# A Nanobody Against an MqsR Family Toxin

The starting design, a 125-residue nanobody, was modelled against a type II toxin-antitoxin system MqsR family toxin from Anaerovibrio. Every structure and binding outcome here came from computation, not experiment.

Target sequence: MPKVMDKYTPTYNLDSFKKSKYGIKQSALFGAAAMGFELKDILQAVDSMLPEHFYKSMTSYQNYQIWQDVYHVPYKGYLIYIKFVQGTITEFDLISFKEK

Starting binder: DVQLVESGGGSVQAGGSLRLSCAASGKTLRDFAIGWFRQAPGKEREGVAAGIWLVGMTYYADSVKGRFTVSLDNAENTVYLQMNSLKPEDTALYYCAAQDLDIVYIDDPDKYQYWGQGTQVTVSS

Predicted complex (target, then binder):
């Protein structure tokens, strides 16, 4: 059965993302650094993601066919906006990591 | 291109310390993600530590956390790996490697474009 792509349903399997050797885009690195976080905080926040943290799926401005999943993740007293997408080299890229 | 040269390896008794150096020519290491990897005989190459100084971040494998420290001397264009409380399990050939900062893959050696020749660390009991 073809998968329906919409903003109310995760496009990607969360567990697959969490277990992957995902890439971290520079935008996510700067977002975490602005919060005073280290690289381990990115990894730990991703490890703590749960399906109930899902917020929405969305397309990019430049490619309407590429969906991105957004989660709102509690971590160390923050609520963190985490966005990831299918990767170009590996399975997934973490593209946003910032305070909601 | 960047060219990387490791140094500082050697033999040490368990509990000892060594400092590895990764000197670069060609380009400024501050503009890269720098990883330290190691490979013991018969094992896969594994990530040990990494630094991304443009954003002030570091990473350490669980097996070395608290014992190893990565740092950058920007003036000397050299990254250091300070290795304390060394164990026989730390015995390996140690490599430094660099990857561009567009998308960073912390612990994947296949994503690092530039590699040094390696420096041997041997820890005896």
């Amino acid at each position: 059965m073809p998968k329906v792509m919409d903003k109310y349903t995760p496009t990607y399997n969360l567990d697959s993302f969490k277990k992957s050797k995902y890439g971290i885009k520079q935008s996510a690195l700067f977002g975490a650094a602005a919060m005073g976080f280290e690289l381990k905080d990115i990894l730990q926040a991703v490890d703590s993601m749960l399906p109930e943290h899902f917020y929405k799926s969305m397309t990019s401005y430049q490619n309407y066919q590429i969906w991105q999943d957004v989660y709102h993740v509690p971590y160390k007293g923050y609520l963190i906006y985490i966005k990831f997408v299918q990767g170009t080299i590996t399975e997934f890229d973490l593209i946003s990591f910032k305070e909601k | 291109d960047v060219q990387l040269v490791e140094s500082g390896g050697g033999s040490v008794q368990a509990g000892g310390s060594l400092r590895l150096s990764c000197a670069a020519s060609g380009k400024t290491l501050r503009d890269f993600a720098i990883g330290w990897f190691r490979q013991a005989p018969g094992k896969e190459r594994e990530g040990v530590a990494a630094g991304i100084w443009l954003v002030g971040m570091t990473y350490y494998a669980d097996s070395v956390k608290g014992r190893f420290t990565v740092s950058l001397d920007n003036a000397e264009n050299t990254v250091y790996l300070q290795m304390n409380s060394l164990k026989p399990e730390d015995t390996a050939l140690y490599y430094c490697a660099a990857q561009d900062l567009d998308i960073v893959y912390i612990d994947d050696p296949d994503k690092y474009q530039y590699w040094g020749q390696g420096t041997q660390v041997t820890v005896s009991s």

Residues are numbered sequentially along each chain, without an antibody numbering scheme. All edits were to the binder.

In CDR2, binder I52, L54, V55, M57 and Y59 covered a helical patch including target L29, F30, L39 and L43, while binder T58 made a backbone hydrogen bond to target E38. CDR3 lay along the target's G23–K25 strand, with binder V104 and D102 pairing backbones with target I24 and Q26. This design was the first lead.

## 1. I103F + I106Y + K111Y

Benchmarked against the current lead, the I103F + I106Y + K111Y candidate ranked lower for predicted binding. In CDR3, I103 had rested on target G23 and K25, I106 on target I24, L39 and L43, and K111 on target I89. The new rings may have crowded these surfaces, but the candidate could not be placed confidently.

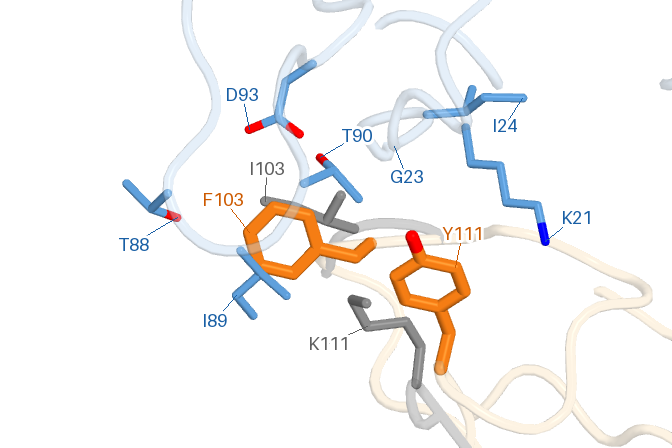
Binder I103F and K111Y near target G23, I24 and I89, with old side chains gray, new ones orange and target residues blue. Throughout, dashed lines are the polar contacts of just the one model drawn; only those that persist from model to model count as bonds in the text.

## 2. L101F + Y105R

The modelled interaction between the target and the L101F + Y105R candidate suffered. Binder L101 had made a backbone hydrogen bond to target Q26, and Y105 had lain against target Y22, G23 and T90. Arginine perhaps replaced that flat ring poorly, although no reliable pose emerged.

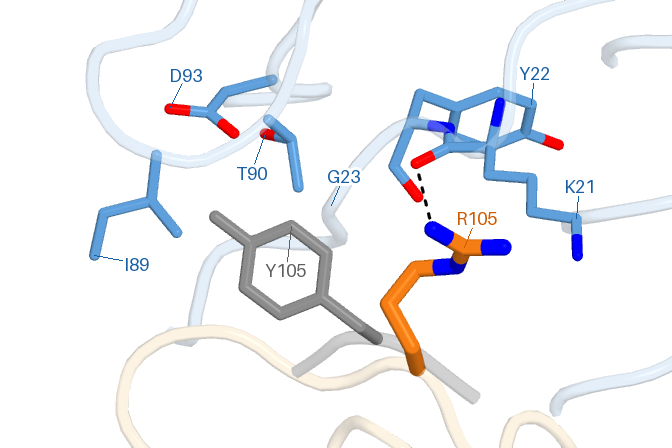
Binder Y105R beside target K21, Y22, G23 and T90.

## 3. G56S + M57I + Y105F

Carrying G56S + M57I + Y105F, the binder was predicted to bind worse than the current lead. G56 had only grazed target E38, whereas flexible M57 had spread across target L29, A32, A33, E38 and L39. Branched isoleucine may lack that reach, and Y105F also removed a hydroxyl. The uncertain pose left the cause open.

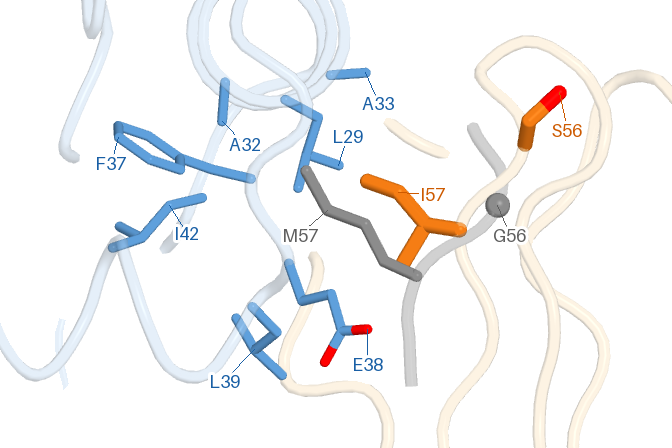
Binder M57I and G56S near target L29, A33, E38 and L39.

## 4. I103V + D108Y

The next change was I103V + D108Y, and the computed outcome for binding was an improvement. Binder V103 kept isoleucine's contacts with target G23 and K25. Where D108 had brushed target K21, Y108 settled against it, and binder D110 gained a salt bridge to that lysine. Binder D102 lost its backbone bond to target Q26.

An aromatic ring can support a lysine's hydrocarbon stem while a carboxylate meets its tip, which plausibly explains the gain. Both edits entered the lead.

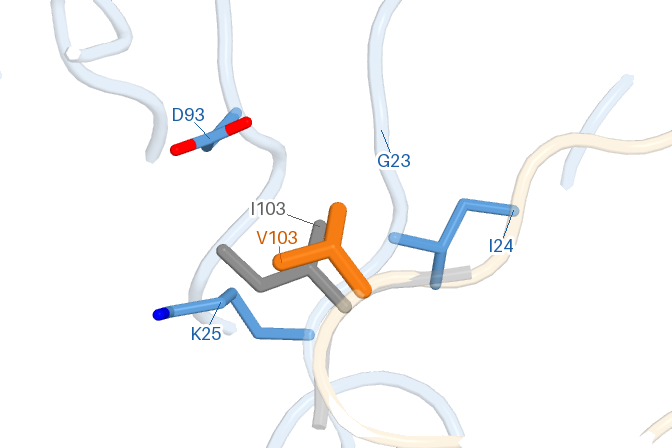
Binder I103V beside target G23, I24 and K25.

## 5. Y105I + K111A

Against the new lead, Y105I + K111A ranked lower for predicted binding. Binder Y105 had spanned target K21, Y22, G23 and T90, but isoleucine reached only T90. Alanine gave up K111's faint contact with target T90, and the salt bridge from binder D110 to target K21 disappeared. The smaller side chains probably left this region undersupported.

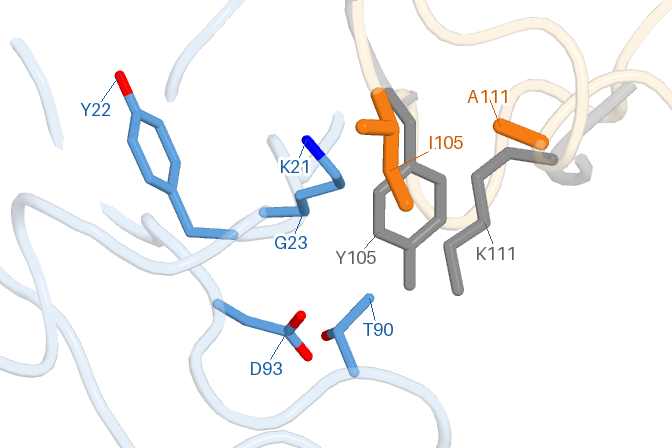
Binder Y105I and K111A near target K21, Y22 and T90.

## 6. G56P + Y59H + Y105E

With G56P + Y59H + Y105E, the modelled interaction suffered greatly, and no dependable pose remained. Proline restricted the CDR2 backbone near target E38, histidine replaced a tyrosine that had touched target L39, and glutamate replaced the ring over target K21–G23. Any of these could have contributed.

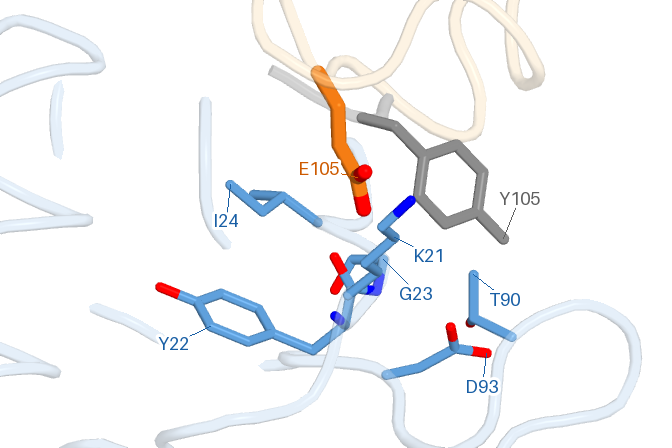
Binder Y105E beside target K21, Y22 and G23.

## 7. V55A + M57Y

Carrying V55A + M57Y, the binder was expected to bind far worse than the current lead. V55 had met target L29 and F30, and M57 had lain among target A32, A33, E38 and L39. Less hydrophobic cover at one site and a rigid ring at the other may have spoiled the fit, though the geometry was unresolved.

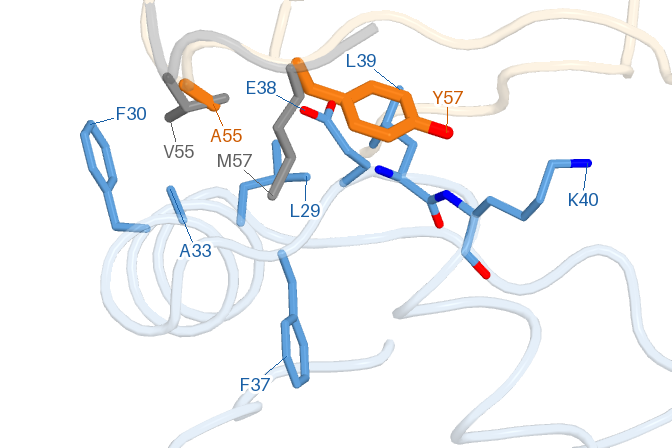
Binder M57Y and V55A, laid onto the earlier design's pose, near target L29, F30, A33 and L39.

## 8. L101Y + I106K

The binder next received L101Y + I106K, and predicted binding declined steeply. L101's bond to target Q26 had used backbone atoms, which tyrosine also has. Lysine, however, introduced charge where I106 had nestled against target I24, L39 and L43. Burying it would probably be costly, but no trustworthy pose confirmed this.

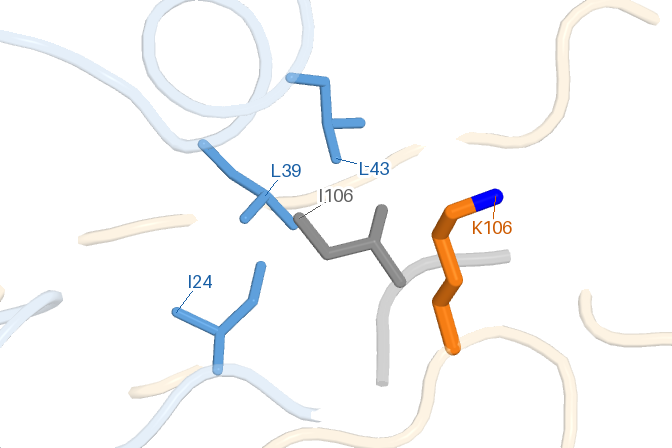
Binder I106K beside target I24, L39 and L43.

## 9. I52H + V104T

Compared with the current lead, I52H + V104T ranked far lower for predicted binding and could not be reliably positioned. Binder I52 in CDR2 and V104 in CDR3 had both touched target L29, with I52 also reaching target L39. Threonine resembles valine in shape, so added polarity at these leucines was a plausible cause.

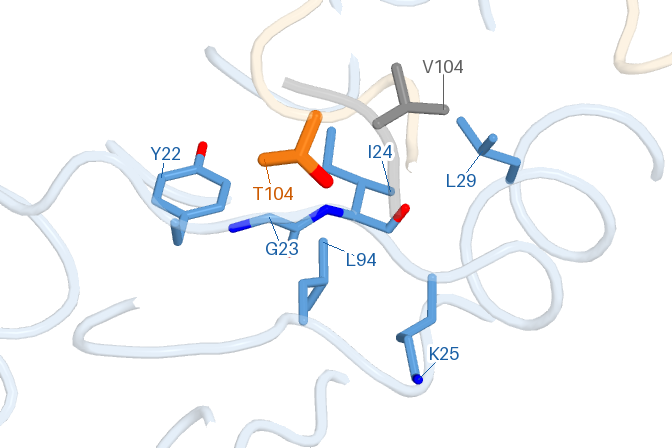
Binder V104T, laid onto the earlier design's pose, near target I24 and L29.

## 10. T58D + V104I + I106L

The computed interaction between the target and the T58D + V104I + I106L candidate suffered badly. Aspartate added negative charge where binder T58 had bonded to acidic target E38. The other edits reshaped hydrophobic side chains facing target I24, L29, L39 and L43. Without a firm pose, repulsion and poor fit could not be distinguished.

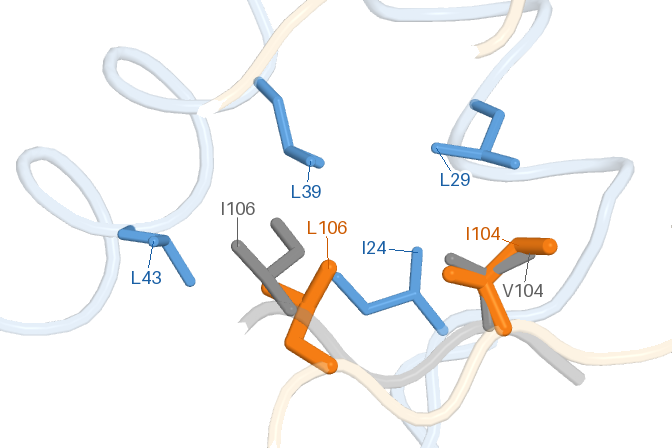
Binder V104I and I106L near target I24, L29, L39 and L43.

## 11. D100N + Y108D

Carrying D100N + Y108D, the binder was predicted to bind worse than the current lead. Binder position 100 had no lasting target contact either way. D108 still touched target K21, but binder D110 lost its salt bridge. This reversal supported the inference that tyrosine helped organize contacts around the lysine, although D100N accompanied it.

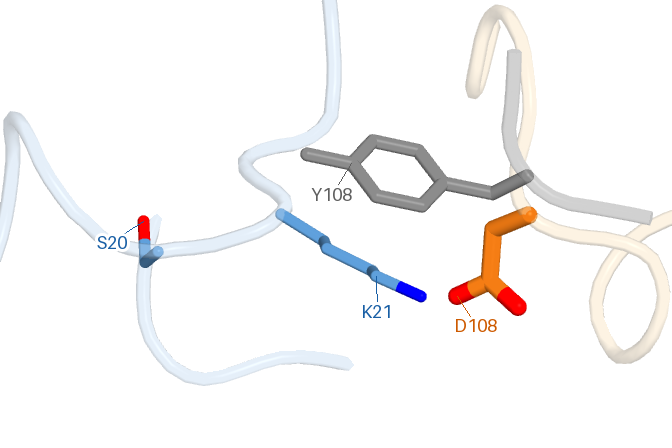
Binder Y108D beside target S20 and K21.

## 12. D100G + V103I

The change D100G + V103I brought an improvement in predicted binding. Restored binder I103 touched target G23 and K25, as valine had, and position 100 still made no persistent contact. The contacts did not explain the gain, though glycine may have eased the CDR3 conformation. Both edits were carried forward.

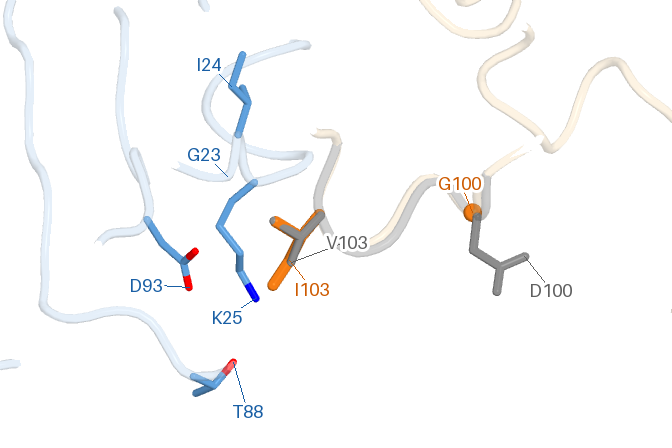
Binder V103I and D100G, with target G23, I24 and K25.

## 13. D102Q + I103M + V104W

Benchmarked against that lead, D102Q + I103M + V104W ranked lower for predicted binding. Binder Q102 and W104 retained the lead's backbone bonds to target Q26 and I24. M103 additionally reached target I24 and D93, W104 reached target L39, and binder D107 gained a salt bridge to target K21.

However, binder I52 lost target L39, and binder T58 lost its bond to target E38. The bulkier CDR3 may have added contacts at CDR2's expense.

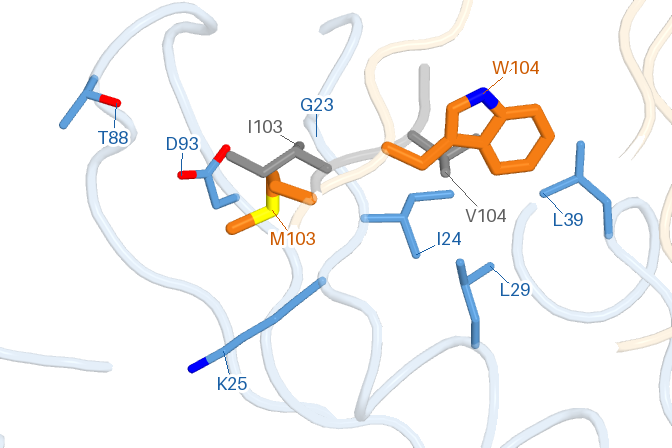
Binder I103M and V104W near target I24, L29, L39 and D93.

## 14. L101H + V104A

With L101H + V104A, the predicted interaction suffered severely. Both binder positions had made backbone bonds, to target Q26 and I24 respectively. Alanine offers less cover for target L29 and favors extended strands less than valine does, which may have loosened the pairing. The pose was too uncertain to tell.

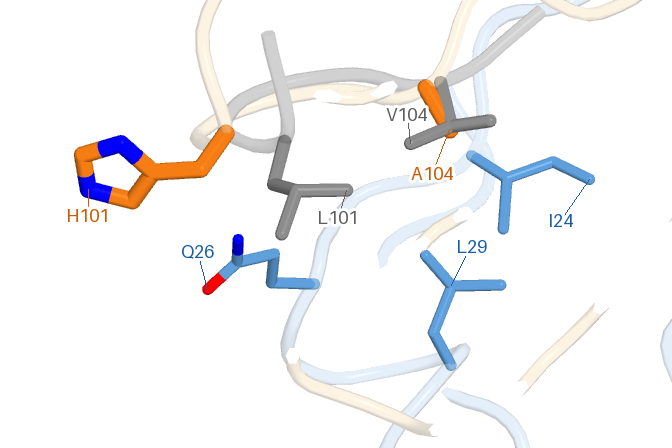
Binder V104A and L101H near target I24, Q26 and L29.

## 15. L54W + T58L + I103S

Carrying L54W + T58L + I103S, the binder was expected to bind far worse than the current lead. Tryptophan added bulk where L54 had met target F30, leucine replaced the threonine bonded to target E38, and serine removed hydrophobic cover from target G23 and K25. No convincing pose singled out a cause.

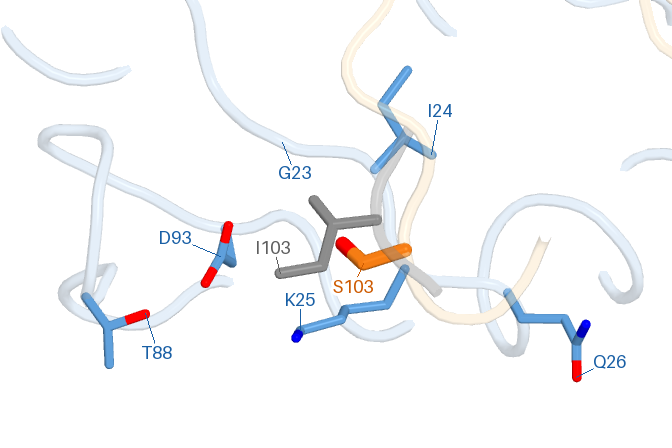
Binder I103S beside target G23, I24 and K25.

## 16. R30F + I106V + Q113D

The binder was given R30F + I106V + Q113D, and the computed outcome for binding was a large improvement. V106 kept target L39 and L43 but released I24. Binder M57 gained target I42, binder I103 shifted from target K25 to T88, and binder Y105 exchanged target T90 for K21.

Valine may have let the loops settle more snugly. Binder positions 30, in CDR1, and 113, in CDR3, had no stable target contact before or after, but indirect effects remained possible. All three edits were kept.

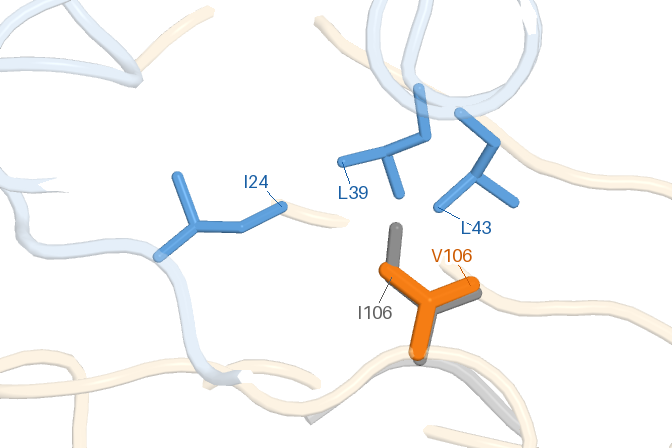
Binder I106V beside target I24, L39 and L43.

## The final design

Candidate 16 was the best overall. It differed from the start by R30F + D100G + I106V + D108Y + Q113D, had a confidently modelled interface and ranked far higher for predicted binding.

Final binder: DVQLVESGGGSVQAGGSLRLSCAASGKTLFDFAIGWFRQAPGKEREGVAAGIWLVGMTYYADSVKGRFTVSLDNAENTVYLQMNSLKPEDTALYYCAAQGLDIVYVDYPDKYDYWGQGTQVTVSS

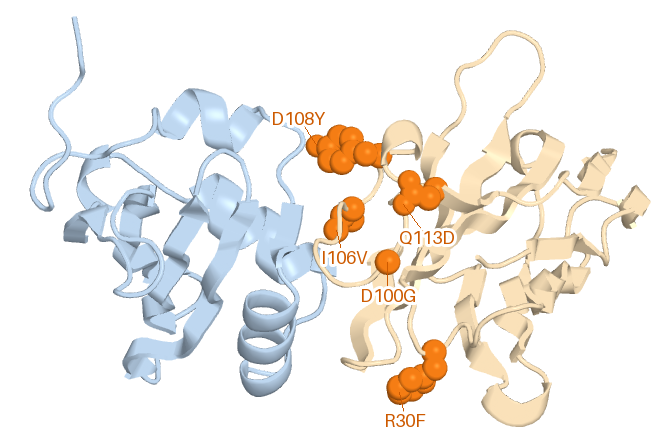
The final complex, with the target pale blue, the binder pale orange and side chains differing from the start as orange spheres.

## What this target wants

The predictions favored hydrophobic cover over target L29, F30, L39 and L43: aliphatic binder I52, L54 and V55, flexible M57, aromatic Y59, and compact V104 and V106. They favored keeping the backbone bonds from binder L101 and D102 to target Q26, binder V104 to target I24, and binder T58 to target E38. Isoleucine or valine suited binder position 103, over target G23. Around target K21, they favored binder Y105 and Y108 together with acidic D110.

They disfavored candidates that put charge or polarity against the hydrophobic patch, enlarged binder positions 103, 104 or 106 beyond isoleucine or valine, or replaced binder M57, L101 or Y105. Because edits always came in groups, these preferences describe combinations more securely than individual residues.